The target is an ABC transporter related protein from Brachyspira, or possibly one domain of it: MQEVLISAKNIEKKFNKNIILKDVSLDINKGEVIALVGPNGSGKTTLINILLGILKADKGELKINIEDYKKHIGLQLQSTPFFEGYNVKDNILMFSALYDIKMSDEEIESILNKYNLNPKTPAIKLSGGEQKKLAIMIATMQNPDLLIFDEPTASLDPRERYNIKNMILELAKNNKTILFTSHDLEEVEDIASKIVFLYKGEILEKGSKEELLKKYNFDSLEKVYLHITNY

The starting binder is a nanobody (VHH), numbered sequentially along its chain: QVQLQESGGGLVQPGGSLRLSCAASGSIDASYMNGWYRQPPGKQREWVATIAFFDLTAYADSVKGRFAISRDNAKNTVYLQMNDLKPEDTAVYYCNAKYDKTTSWGQGTQVTVSS

Co-folded model of the target and the binder:
Amino acid sequence: MQEVLISAKNIEKKFNKNIILKDVSLDINKGEVIALVGPNGSGKTTLINILLGILKADKGELKINIEDYKKHIGLQLQSTPFFEGYNVKDNILMFSALYDIKMSDEEIESILNKYNLNPKTPAIKLSGGEQKKLAIMIATMQNPDLLIFDEPTASLDPRERYNIKNMILELAKNNKTILFTSHDLEEVEDIASKIVFLYKGEILEKGSKEELLKKYNFDSLEKVYLHITNY
Amino acid sequence: QVQLQESGGGLVQPGGSLRLSCAASGSIDASYMNGWYRQPPGKQREWVATIAFFDLTAYADSVKGRFAISRDNAKNTVYLQMNDLKPEDTAVYYCNAKYDKTTSWGQGTQVTVSS
């Protein structure tokens, strides 16, 4: 069953005279794991902010079909907005208050043990990989209808990337709806059920890995990407 | 870096109200967290309230139901409406803004609640 959580149609966005998104249409359907792929400056962040209703498009239509969506979308953005001076547990408690949910000490300890995070560690002392794990955990703690991850494996060593990738795969196996950005096409092939190639403010192509490989007669998404961007 | 300036503090009787404002020199977009903190006399700075992405809000137990945080992104201003003030609310109140990996703090505004 295809339930549309967010529908964006014919989105145009410009800043001053610079057109950032030209005529972008995208649906996020329940249960999809969508990879939004493109280089820096392709419009990925702008499109995400429009899909979230944070930024208003200059043209086009946006429909968000998530009841009380501000409490039911989980975000891990490029920056990690932790409360400085507070430890891991305190940050979880503060975000649970933001989401208006209650978590027992036992629930918090169980989740932290699962992700190998020490509740007493100051958040600013966490490694980059640990910060990403905490951010993803915070994004998921209210059991949201939609998860959005912005470059979740960027700047991590191979072990940390593997751990984060597996966290995302586990969420996908539990039928979570996920939109993530990436420029690592191997990662995208492993995770995504639907790929959206954004380039210079336009969606050049979208579909499953199987559909795209078959359409272009290639054996990797990298070859598809190079072909559709004239590389 | 964003510069922040608080205003609206003063002397007020118990049960009274004040509205604090925190004006920012730059955008305080919905993608960031803004907070109010206070430093009571002789004590460490403590958290009061936060407004985060999607305008989600949270409050310290000591002020819940009495204080309300809000923001006006068009004016780059964060507000703290303080009602039913108690002597325990006497403190220097600071706002902050979290943008990316940095936190900007204001200079503080004094709130004094006394008979």

The site includes the target's helical Met94, Phe95, Ala97, Leu98 and Tyr99, a loop stretch from Leu77 to Glu84, and the hydrophobic Ile54 and Leu75. All structures and outcomes here are model predictions, and none comes from an experiment. Each mutant is built on and compared with the baseline, the best design so far.

What happens with Leu56Tyr in CDR2 and Thr103Asp in CDR3? Predicted affinity is lower. Leu56 lies against the target's Lys71 and Tyr99, whereas tyrosine meets its Leu98 and Tyr99 and hydrogen-bonds to its Gln142 and Lys70 backbone. Thr103 hydrogen-bonds to the target's Glu84, but aspartate puts a like charge beside it. Repulsion may outweigh the new bonds, though neither substitution is tested alone.

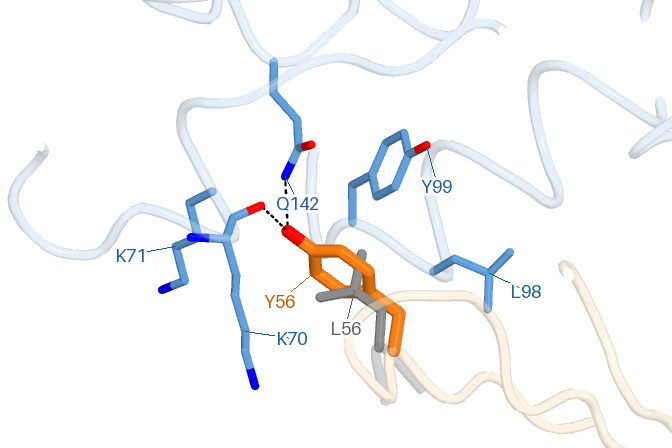
Leu56Tyr with the target's Lys70, Lys71, Leu98, Tyr99 and Gln142, showing the old side chain in gray, the new one in orange and target residues in blue. In every panel, a dashed line is a polar contact in that particular model; the discussion ignores those that don't recur across predictions.

How does Leu56Ile fare together with Asp100Lys in CDR3? This mutant is a far poorer predicted binder. The baseline's Leu56 meets the target's Lys71 and Tyr99, and Asp100 only grazes its Ser79. The mutant cannot be placed reliably on the target, so contacts cannot say whether the altered branching or the charge reversal is responsible.

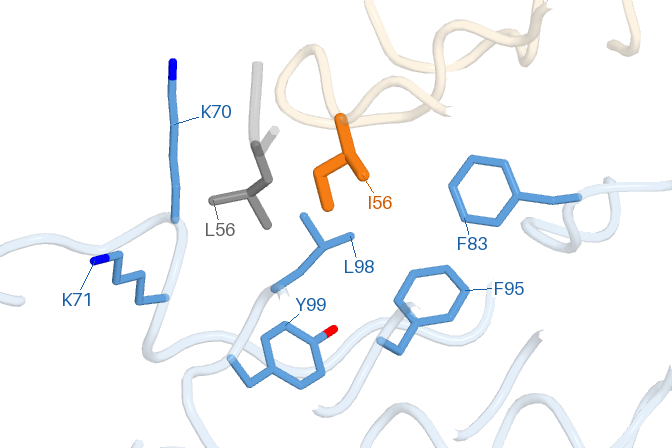
Leu56Ile with the target's Lys70, Lys71, Leu98 and Tyr99.

What does Phe53Ile do in CDR2? It comes out ahead in the prediction and becomes the baseline. Phenylalanine touches the target's Leu75, while isoleucine reaches both Leu75 and Ile54, suggesting that a compact branched side chain fits this aliphatic patch better. The binder's Tyr99 also gains contact with the target's Ser79, although binder residues Met33, Phe54 and Leu56 lose some packing.

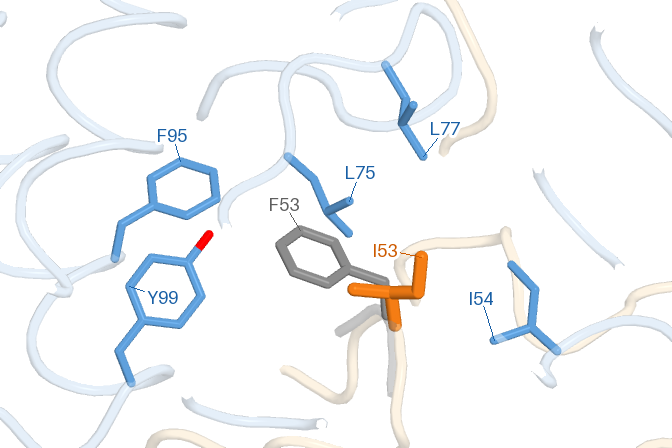
Phe53Ile with the target's Ile54, Leu75 and Leu77.

What comes of Met33Leu in CDR1 with Tyr99Leu in CDR3? The mutant is expected to be a weaker binder. Leu33 keeps methionine's contacts with the target's Pro81 and Phe83 and adds Phe82, while Leu99 meets the target's Ser79 as tyrosine does. With the contacts preserved, they offer no clear explanation.

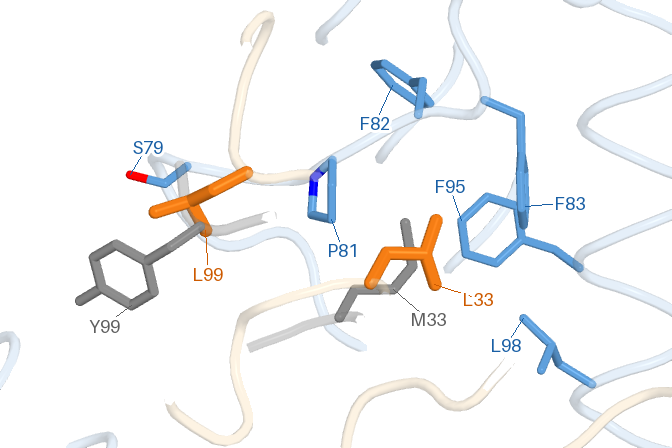
Met33Leu and Tyr99Leu with the target's Ser79, Pro81, Phe82 and Phe83.

How about Thr50Asn in CDR2 and Lys98Arg in CDR3? Predicted affinity is much lower. Asn50 still touches the target's Phe83, but its polar amide may suit that ring less than threonine's methyl group does. Arg98 stays against the target's Pro81, trading lysine's salt bridge with Glu84 for a hydrogen bond to the Phe82 backbone. Either substitution could contribute.

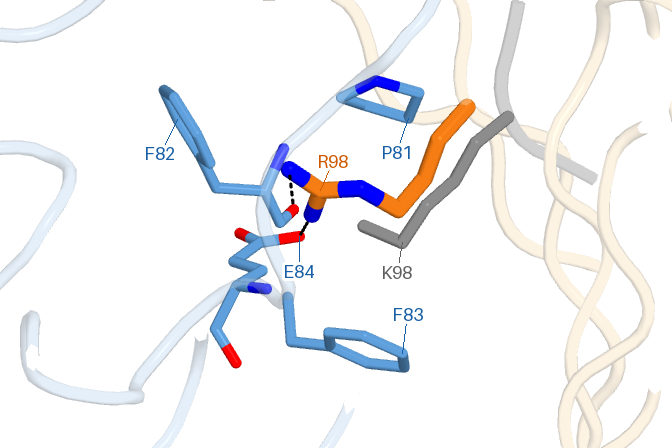
Lys98Arg with the target's Pro81, Phe82, Phe83 and Glu84.

What does Lys98His do alone? It comes out behind in the prediction. Like arginine, histidine keeps the contact with the target's Pro81 and bonds to its Phe82 backbone, without the salt bridge to Glu84. Histidine is shorter than lysine and mostly uncharged, so the lost charge pair is the likely cost.

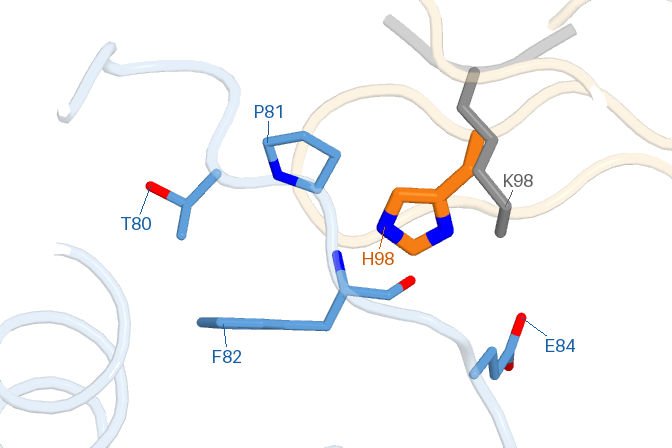
Lys98His with the target's Pro81, Phe82 and Glu84.

What follows from Ala30Ile and Ser31Val in CDR1? Predicted affinity is about the same, and the baseline stays. Ile30 touches the target's Ile54 as alanine does, while Val31 loses serine's faint contact with Ile54 and Ser79. Other changes may cancel out: the binder's Tyr32 gains the target's Leu77, for example, while the binder's Phe54 loses the target's Leu75.

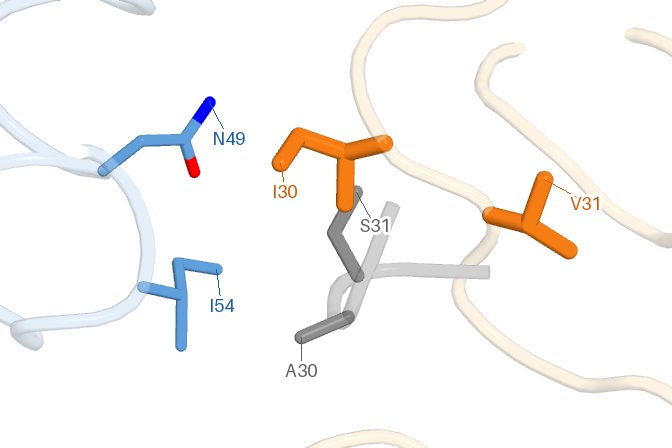
Ala30Ile and Ser31Val with the target's Asn49 and Ile54, the old binder overlaid on the new pose.

And Ala30Ile by itself? This mutant is a poorer predicted binder. Alanine rests against the target's Ile54, but isoleucine now finds no lasting partner, and the binder's Tyr99 leaves the target's Ser79. Val31 apparently offsets the cost in the double mutant, perhaps by altering the loop's shape.

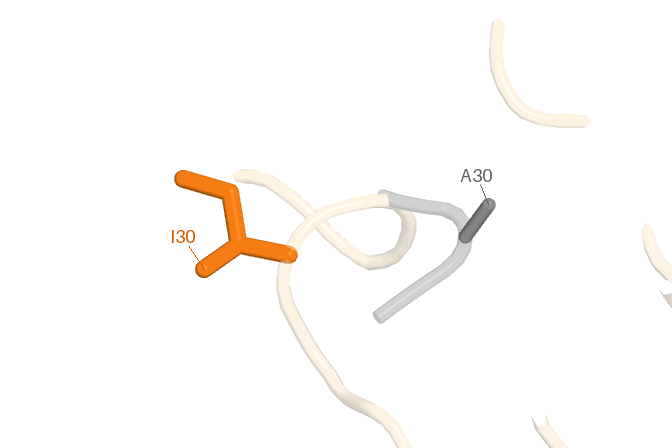
Ala30Ile, with the old binder overlaid on the new pose and no target residue near enough to draw.

What happens when Ala58Leu in CDR2 accompanies Lys98His? Predicted affinity is higher, and both substitutions enter the baseline. Alanine touches the target's Ala97 and Leu98, and leucine extends to Met94 as well. His98 keeps the target's Pro81 but again lacks the salt bridge. The binder's Tyr32 gains a hydrogen bond to the target's Asn49 and contacts with its Ile54 and Leu77. Since Lys98His alone is behind on the same baseline, the gain points to Leu58, probably through fuller coverage of the hydrophobic helix face.

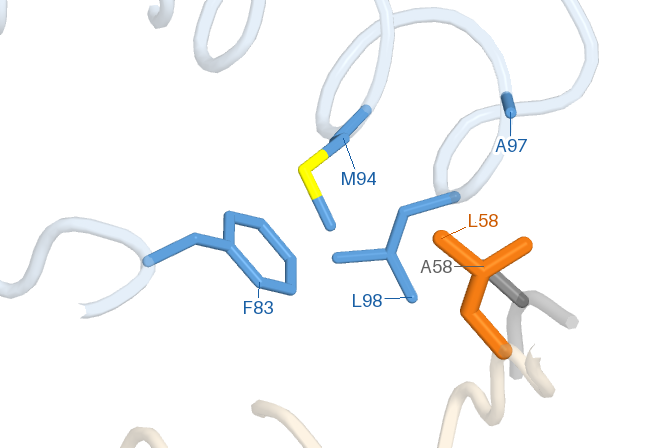
Ala58Leu with the target's Met94, Ala97 and Leu98.

How do Ala30Pro and Thr50Asn fare together? They come out far behind in the prediction. Ala30 only brushes the target's Asn49, whereas proline lies against its Ile54, and Asn50 keeps threonine's contact with its Phe83. The binder's Tyr32 loses its hold on the target's Asn49, Ile54 and Leu77, perhaps because proline constrains CDR1. Both mutants carrying Asn50 fall far behind, which makes it suspect too, though it is never isolated.

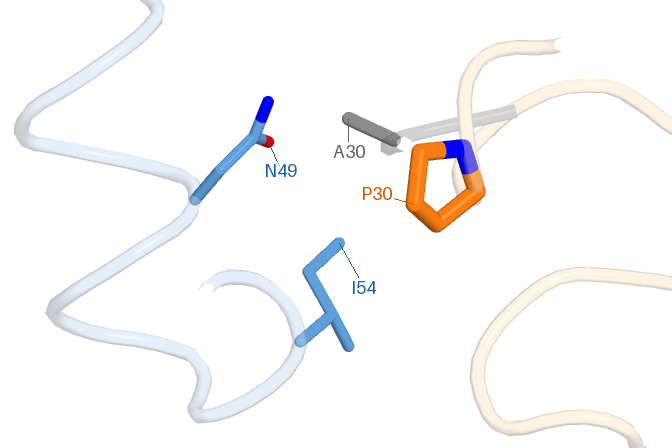
Ala30Pro with the target's Asn49 and Ile54.

What is the effect of Met33Gly with Thr50Ser? A weaker binder is expected. Met33 spans the target's Pro81, Phe83 and Phe95, and glycine keeps none of these contacts. Serine, lacking threonine's methyl group, only skims the target's Phe83. Together they probably leave this hydrophobic cluster poorly covered.

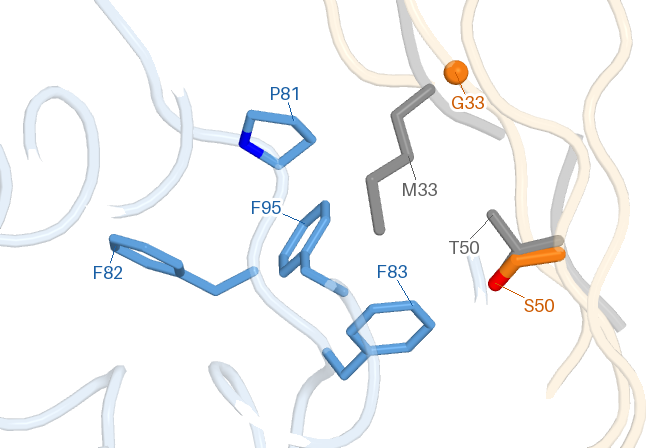
Met33Gly and Thr50Ser with the target's Pro81, Phe83 and Phe95.

What does Leu58Tyr do? Predicted affinity is far lower. Tyrosine touches the target's Met94, Ala97 and Leu98 just as leucine does, and CDR3 even gains contacts with its Thr80 and Glu84. The contacts do not explain the drop, but a rigid ring with a polar tip may fit this helix face badly.

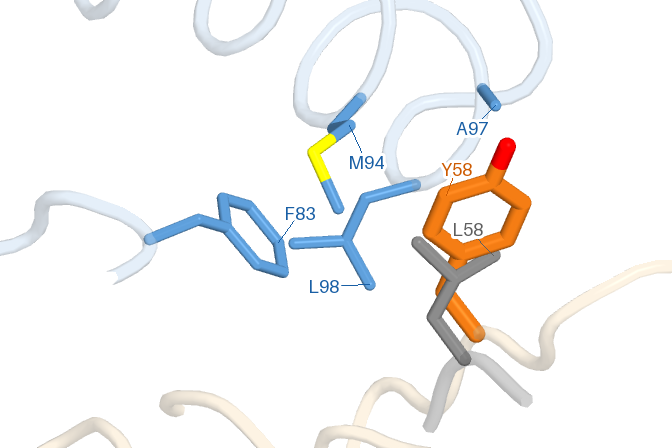
Leu58Tyr with the target's Met94, Ala97 and Leu98.

What comes of pairing Leu56Asn with Asp100Thr? This mutant is a better predicted binder and becomes the baseline. Leu56 lies against the target's Leu98 and Tyr99, while asparagine gives up Tyr99, keeps Leu98 and hydrogen-bonds to its backbone. Where Asp100 hardly reaches the target's Ser79, Thr100 forms backbone-to-backbone hydrogen bonds with Gln78 and Ser79. The binder's Tyr99 backbone also bonds to the target's Ser79, and its framework Arg45 forms a salt bridge with the target's Glu84. This polar network plausibly explains the gain, but neither substitution can be credited alone.

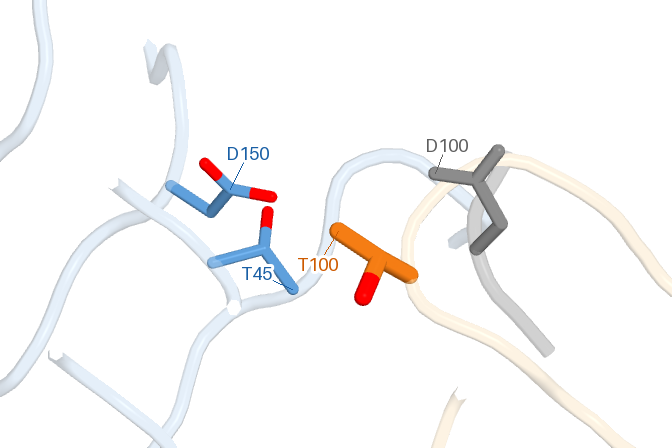
Asp100Thr with the target's Thr45 and Asp150, the old binder overlaid on the new pose.

How does Leu58Phe fare? It comes out behind in the prediction. In this baseline, leucine touches the target's Met94 and Ala97. Phenylalanine adds Leu98, and the binder's Lys101 gains a hydrogen bond to the target's Asn40, so lost contacts are not the explanation. As with tyrosine, an aromatic ring may be the wrong shape here.

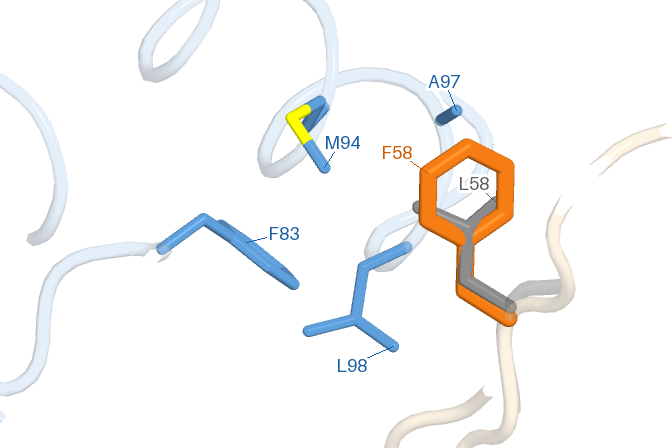
Leu58Phe with the target's Met94, Ala97 and Leu98.

The best design overall carries Phe53Ile, Leu56Asn, Ala58Leu, Lys98His and Asp100Thr. It is a far better predicted binder than the start, with a confidently modelled interface.

Its sequence is: QVQLQESGGGLVQPGGSLRLSCAASGSIDASYMNGWYRQPPGKQREWVATIAIFDNTLYADSVKGRFAISRDNAKNTVYLQMNDLKPEDTAVYYCNAHYTKTTSWGQGTQVTVSS

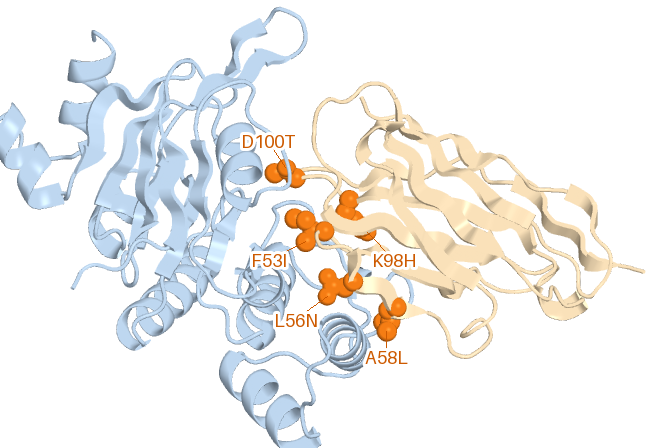
The whole final complex, with the target in pale blue, the binder in pale orange and the side chains that differ from the start as orange spheres.

For this target, the predictions favor well-fitted hydrophobic side chains over sheer bulk. Isoleucine suits binder position 53, against the target's Ile54 and Leu75, and leucine suits position 58, against its Met94 and Ala97. The binder's Met33, Trp47 and Thr50 cover the target's Phe83, while the binder's Tyr32 and Phe54 both meet the target's Ile54.

Around that core, the predictions favor neutral polar residues at binder positions 56 and 100, as the pair Asn56 and Thr100, with hydrogen bonds to the target's backbone. The target's Glu84 appears to want a positive partner, first the binder's Lys98 and finally its Arg45, and His98 is favored only in designs that also carry Leu58.

The substitutions to avoid, by these predictions, are aromatic rings at binder position 58 and isoleucine alone at 30. With less certainty, since they appear only in pairs, the same goes for asparagine at 50, proline at 30, shrinking 33 and 50 together, Ile56 with Lys100, and a negative charge at 103 beside the target's Glu84.